A nanobody against a DUF507 protein: a stepwise design notebook

One glutamate stands out at this site. It lies on a helix of the target, a DUF507 domain-containing protein from an Acidobacteriota bacterium, among methionines, a leucine and several charged residues. The binder is a nanobody, a single antibody domain that makes contact through three loops, CDR1, CDR2 and CDR3.

Target sequence: MRLTSDEIEFLSRKIVKTLVAEGKLEVDSQPRVMGDIMKVITDEMSVEDRLNEEVRAVLMQHAAEMERSNMSYTDMFKMLKKKMAKEKGIIL
Starting binder sequence: EVQLQASGGGLVQAGGSLRLSCAASGRYFYLRNMAWFRQAPGKEREFVTAINGIDDSTSYTDSVKGRFTISRDNAKNTVYLEMNSLKPEDTAVYYCATIFLIPGLDSSLEENYAYWGQGTQVTVSS

Residues are numbered sequentially along each chain. The glutamate is the target's Glu65. In the starting model, binder Arg32 (CDR1) forms a salt bridge with it, and the backbone of binder Phe100 (CDR3) hydrogen-bonds to it. Phe100's ring also packs against target Val58, His62, Met66 and Leu80. Nearby, binder Arg27 (CDR1) pairs with target Glu54, while CDR2 lies near target Met79 and Lys83.

Structures and outcomes alike are computed, not measured: every statement about binding rests on a score given to a predicted interface. Whether any of these designs really binds is unknown. Each step tests its edits on the parent sequence, the best design so far.

1. As for F100R, the binder is predicted to end up binding far worse, and the parent sequence stays. Phe100, in CDR3, packs on target Val58, His62, Glu65, Met66 and Leu80. With arginine, the model finds no reliable placement, so the new contacts are unknown. A likely reason is that a charged side chain poorly replaces an aromatic ring on a largely nonpolar surface.

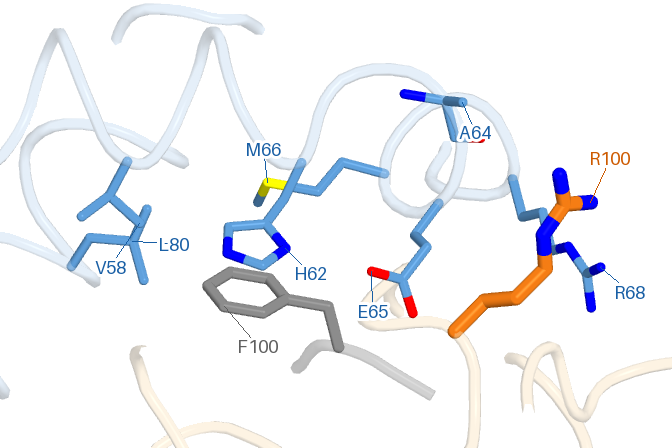
F100R laid onto the earlier design's pose, with the old side chain gray, the new one orange and target residues, including Val58, Met66 and Leu80, blue. Dashes in these pictures mark polar contacts in a single prediction; the discussion ignores those that don't recur across predictions.

2. Variant I54Y, scored against the target: a predicted gain in affinity. The edit enters the parent sequence. Ile54, in CDR2, packs on target Met79, and its backbone hydrogen-bonds to target Lys83. Tyr54 keeps both contacts and also packs on Lys83, while binder Ile102 loses its packing on target Arg68. The larger aromatic side chain probably helps by covering more of the surface around Met79 and Lys83.

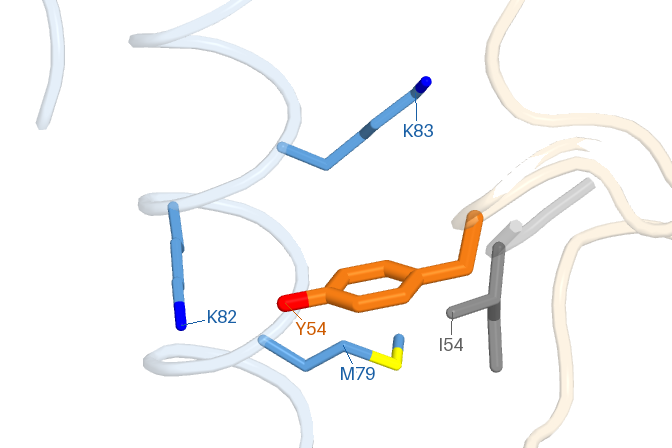
I54Y beside target Met79, Lys82 and Lys83.

3. Predicted binding with Y54P worsens, so Tyr54 stays. The edit is at the same CDR2 position, where tyrosine packs on target Met79 and Lys83 and its backbone hydrogen-bonds to Lys83. Proline keeps only a marginal touch on Lys83. New packing by binder Tyr28 on target Met84 and by Ile102 on Arg68 does not make up for this in the prediction. The smaller, nonaromatic ring plausibly offers too little contact surface.

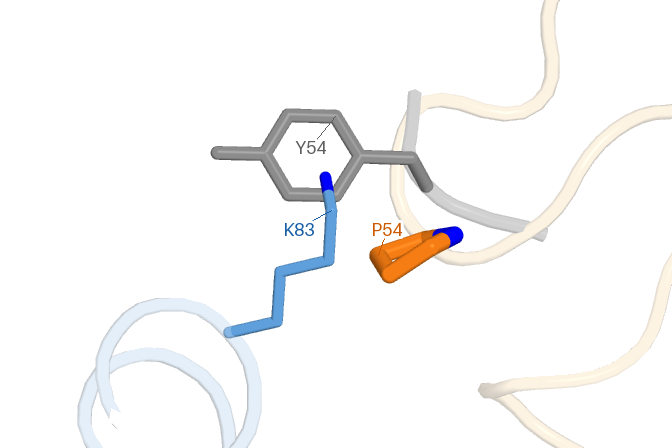
Y54P near target Lys83, with the old binder laid onto the new pose.

4. Given L31P, the model would expect binding that is greatly diminished; the parent sequence is unchanged. Leu31, in CDR1, packs on target Leu80, Lys83 and Met84. No dependable pose emerges with proline, so its contacts cannot be read. Proline's rigid, compact ring is probably a poor substitute for leucine's flexible nonpolar side chain here.

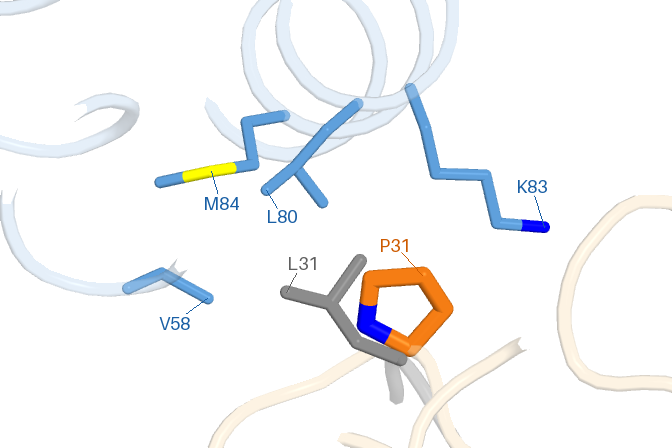
L31P near target Val58, Leu80, Lys83 and Met84.

5. Following P103Y, binding to the target is predicted to be essentially unaltered, and the edit is not carried forward. Pro103, in CDR3, packs on target Met71 and Met79. Tyr103 keeps that packing and adds a backbone hydrogen bond to target Ser69, while binder Leu105 begins to pack on Arg68. The contacts do not explain why these additions bring no predicted benefit.

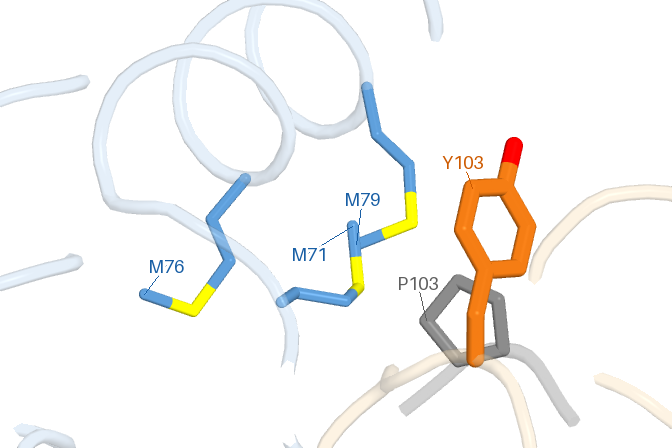
P103Y beside target Met71, Met76 and Met79.

6. As for F100N with P103I, the binder is predicted to end up binding far worse, and neither edit is kept. Both positions are in CDR3: Phe100 packs around target His62 and Met66, and Pro103 on Met71 and Met79. The double variant has no trustworthy pose. Asparagine's small polar side chain probably suits the nonpolar part of the Phe100 site badly, but the pair does not show how much P103I contributes.

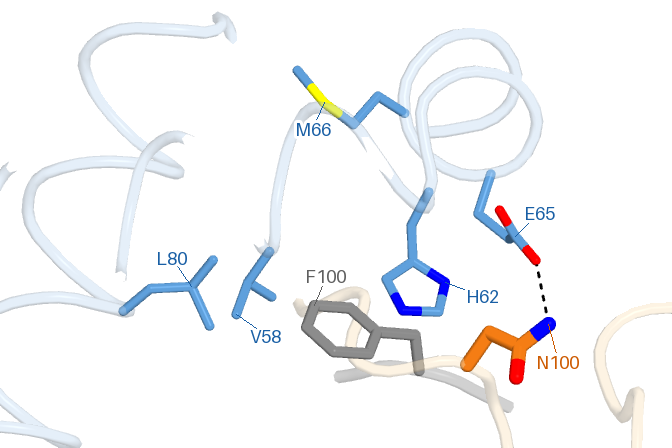
F100N near target Val58, His62, Glu65, Met66 and Leu80.

7. Variant L101Y, scored against the target: a predicted loss in affinity. The parent sequence keeps Leu101, a CDR3 residue that packs on target Met79. Tyr101 still packs there. Elsewhere, binder Tyr28 gains packing on Met84 and Asn112 a hydrogen bond to Arg68, but Gly53 loses its backbone hydrogen bond to Lys83 and Ile99 its packing on Arg68. The bulkier ring may disturb these neighboring contacts.

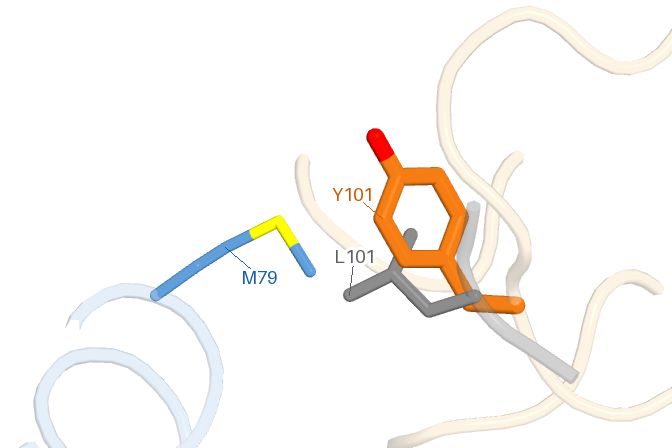
L101Y beside target Met79.

8. Predicted binding with Y113L worsens, and the edit is set aside. Tyr113, in CDR3, makes only slight contact with target Arg68. Leu113 gains a backbone hydrogen bond to that same arginine, so the listed contacts point the other way from the prediction and leave the loss unexplained.

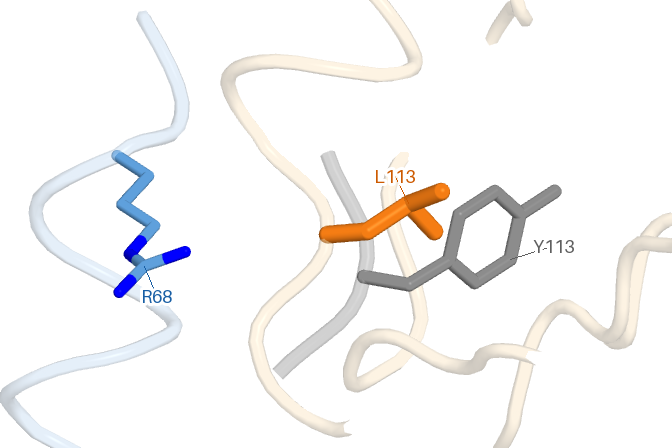
Y113L near target Arg68.

9. Given R27I with Y54I, the model would expect binding that is greatly diminished, and the parent sequence stands. Arg27, in CDR1, forms a salt bridge with target Glu54; Tyr54, in CDR2, packs on Met79 and Lys83. The double variant cannot be placed with confidence. Isoleucine carries no charge to pair with Glu54, which may contribute, but the two edits are not separated here.

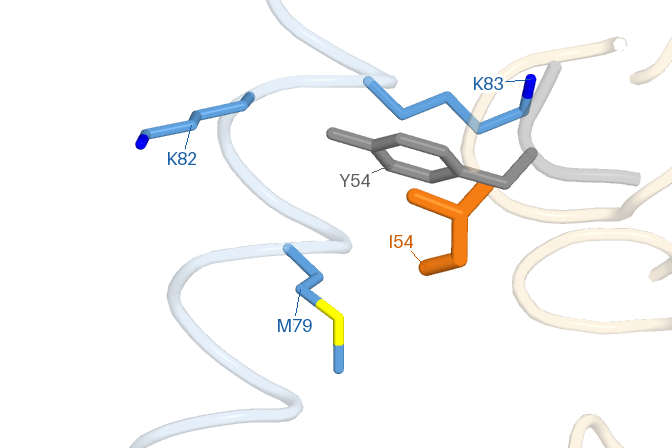
Y54I near target Met79, Lys82 and Lys83.

10. Following G53A with E111S, binding to the target is predicted to be enhanced, and both edits join the parent sequence. Residue 53, in CDR2, keeps its backbone hydrogen bond to target Lys83 with alanine in place of glycine. Residue 111, in CDR3, touches Arg68 only lightly, as glutamate or as serine. These contacts do not account for the gain, nor can it be assigned to either edit.

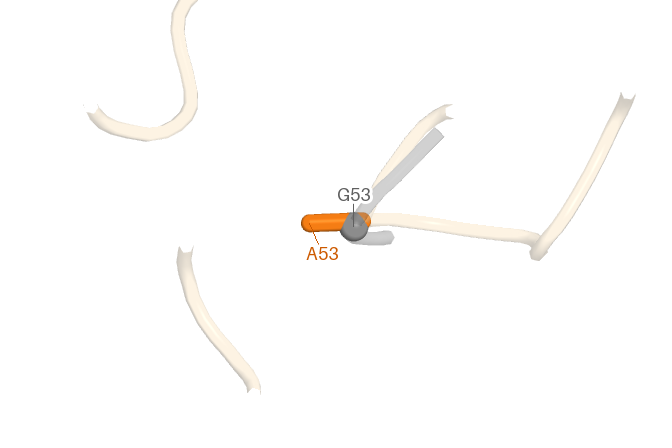
G53A, with no target residue close enough to be drawn.

11. As for N52D, the binder is predicted to end up binding about as well as before, and the parent sequence keeps asparagine. Residue 52 is in CDR2 but makes no steady contact with the target, before or after the edit. That fits the absence of a clear effect, even though the edit introduces a negative charge.

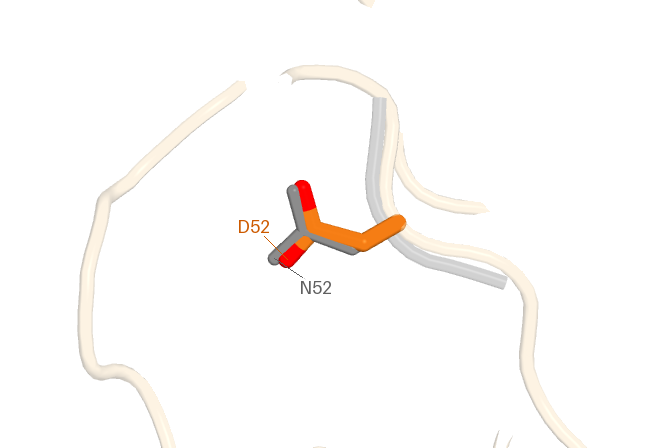
N52D, with no target residue close enough to be drawn.

12. Variant I99T with F100L, scored against the target: a large predicted loss in affinity. Neither CDR3 edit is kept. Ile99 packs on target Glu65 and Arg68; Thr99 hydrogen-bonds to Glu65 instead. Leu100 keeps the backbone hydrogen bond to Glu65 and the packing on Val58 and Met66, but loses His62 and Leu80. New contacts from binder Leu31, Arg32 and Ser111 do not rescue the prediction. Leucine's lack of an aromatic ring may matter, though I99T could also contribute.

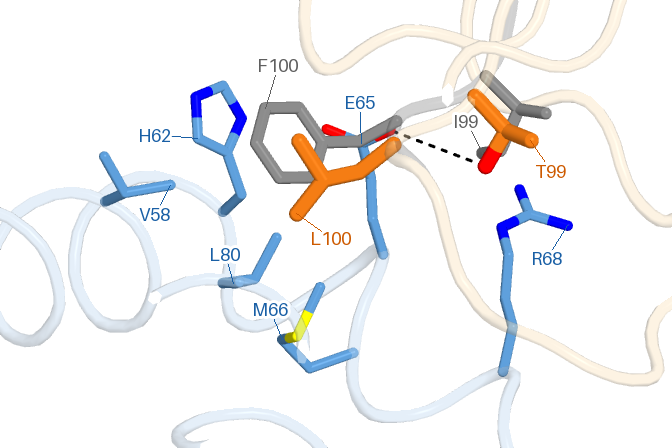
F100L and I99T among target Val58, His62, Glu65, Met66, Arg68 and Leu80.

13. Predicted binding with A53G and Y54I worsens greatly, so the parent sequence retains Ala53 and Tyr54. Both CDR2 edits restore the starting residues. Gly53 keeps the backbone hydrogen bond to target Lys83; Ile54 still packs on Met79 and gains a backbone hydrogen bond to Lys83. Binder Asn112 also gains one to Arg68, while Tyr115 loses its packing on Glu65. Losing the aromatic side chain at 54 may hurt, but the edits are not separated.

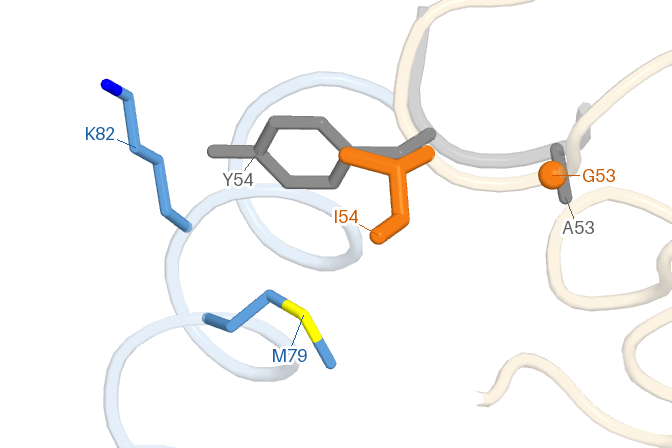
Y54I and A53G near target Met79 and Lys82.

14. Given A53D with F100Y, the model would expect binding that is greatly diminished, and neither edit is carried forward. In the parent sequence, Ala53 makes a backbone hydrogen bond to target Lys83, and Phe100 packs on Val58, His62, Glu65, Met66 and Leu80. The variant yields no dependable pose. Tyrosine keeps the aromatic ring but adds a polar hydroxyl, which may fit this site less well; A53D could equally be responsible.

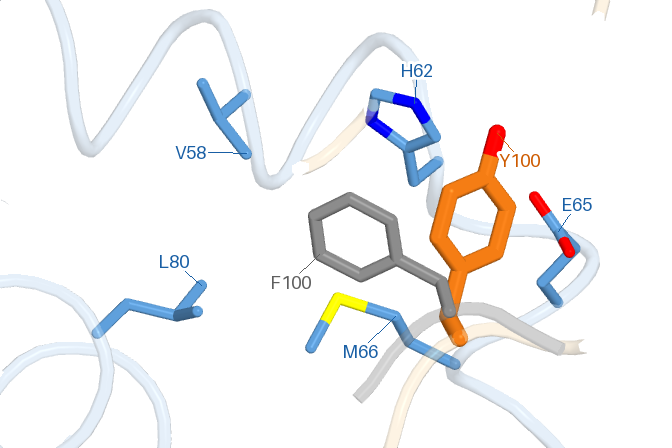
F100Y laid onto the earlier design's pose, near target Val58, His62, Glu65, Met66 and Leu80.

15. Following L31F with F100K, binding to the target is predicted to be greatly reduced, and the parent sequence remains. Leu31, in CDR1, packs on target Leu80, Lys83 and Met84, close to the surface covered by Phe100. The model cannot place the double variant reliably. Lysine's charge is probably unfavorable against the nonpolar surface under Phe100, while the effect of L31F alone stays unknown.

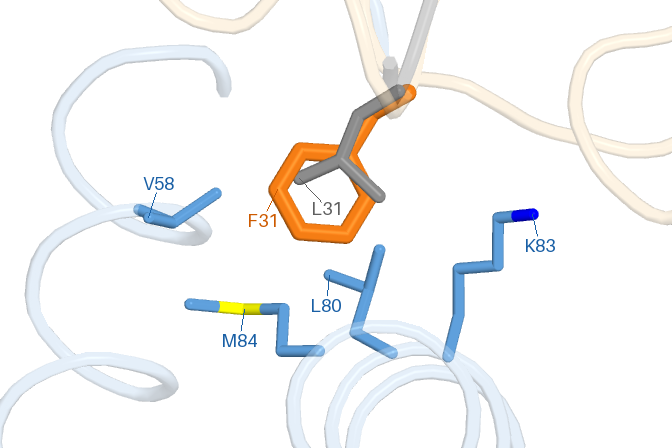
L31F laid onto the earlier design's pose, near target Val58, Leu80, Lys83 and Met84.

16. As for N52D with L101I, the binder is predicted to end up binding better, and both edits enter the parent sequence. Asp52 still makes no steady target contact. In CDR3, Ile101 keeps the packing on target Met79 and adds Lys83; binder Ile102 gains packing on Arg68, while Leu31 loses its own on Lys83. N52D alone leaves predicted binding about level on this same parent, so L101I probably brings most of the gain, perhaps through its added nonpolar contact.

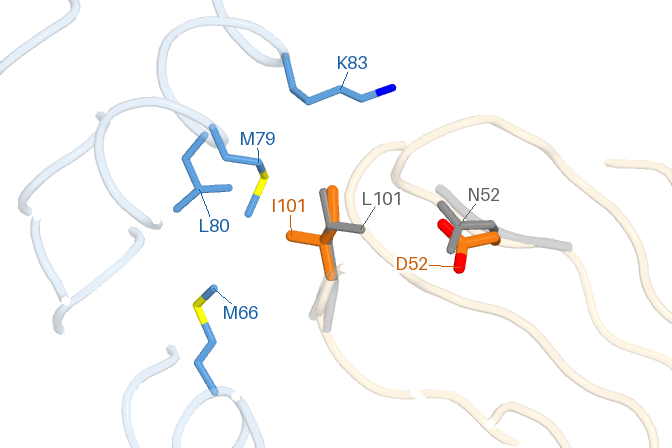
L101I and N52D near target Met66, Met79, Leu80 and Lys83.

The last parent sequence is the best design overall. It carries N52D, G53A, I54Y, L101I and E111S, and is predicted to bind far better than the start, with moderate confidence in its modelled interface.

Final binder sequence: EVQLQASGGGLVQAGGSLRLSCAASGRYFYLRNMAWFRQAPGKEREFVTAIDAYDDSTSYTDSVKGRFTISRDNAKNTVYLEMNSLKPEDTAVYYCATIFIIPGLDSSLESNYAYWGQGTQVTVSS

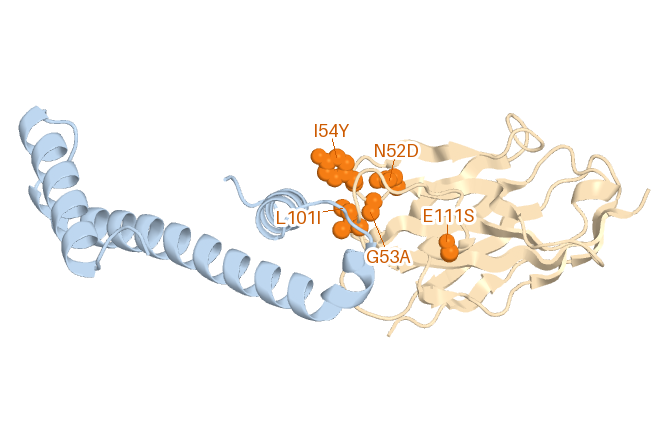
The whole final complex, with the target pale blue, the binder pale orange and the side chains that differ from the start shown as orange spheres.

What this target wants from a binder, as far as the predictions go, is a nonpolar center framed by charge pairs. Position 100 favors phenylalanine against target Val58, His62 and Met66. Arginine fails there on its own, and asparagine, leucine, tyrosine and lysine all fare badly in combination with other edits. Position 54 favors tyrosine beside Met79; proline is worse, and isoleucine does poorly whenever it returns with another edit. At 31, leucine is favored over proline, with phenylalanine unresolved. At 101, a compact aliphatic residue is preferred to tyrosine, and isoleucine looks best.

Arg27 and Arg32 are worth keeping as partners for target Glu54 and Glu65, although Arg27 is tested only in a pair and Arg32 not at all. A small residue at 53 preserves the backbone hydrogen bond to Lys83; aspartate there is doubtful. Positions 52 and 103 tolerate the single edits tried, and Tyr113 is better left alone. The predictions advise against charge at position 100, proline at 31 or 54, and judging an edit by its added contacts alone.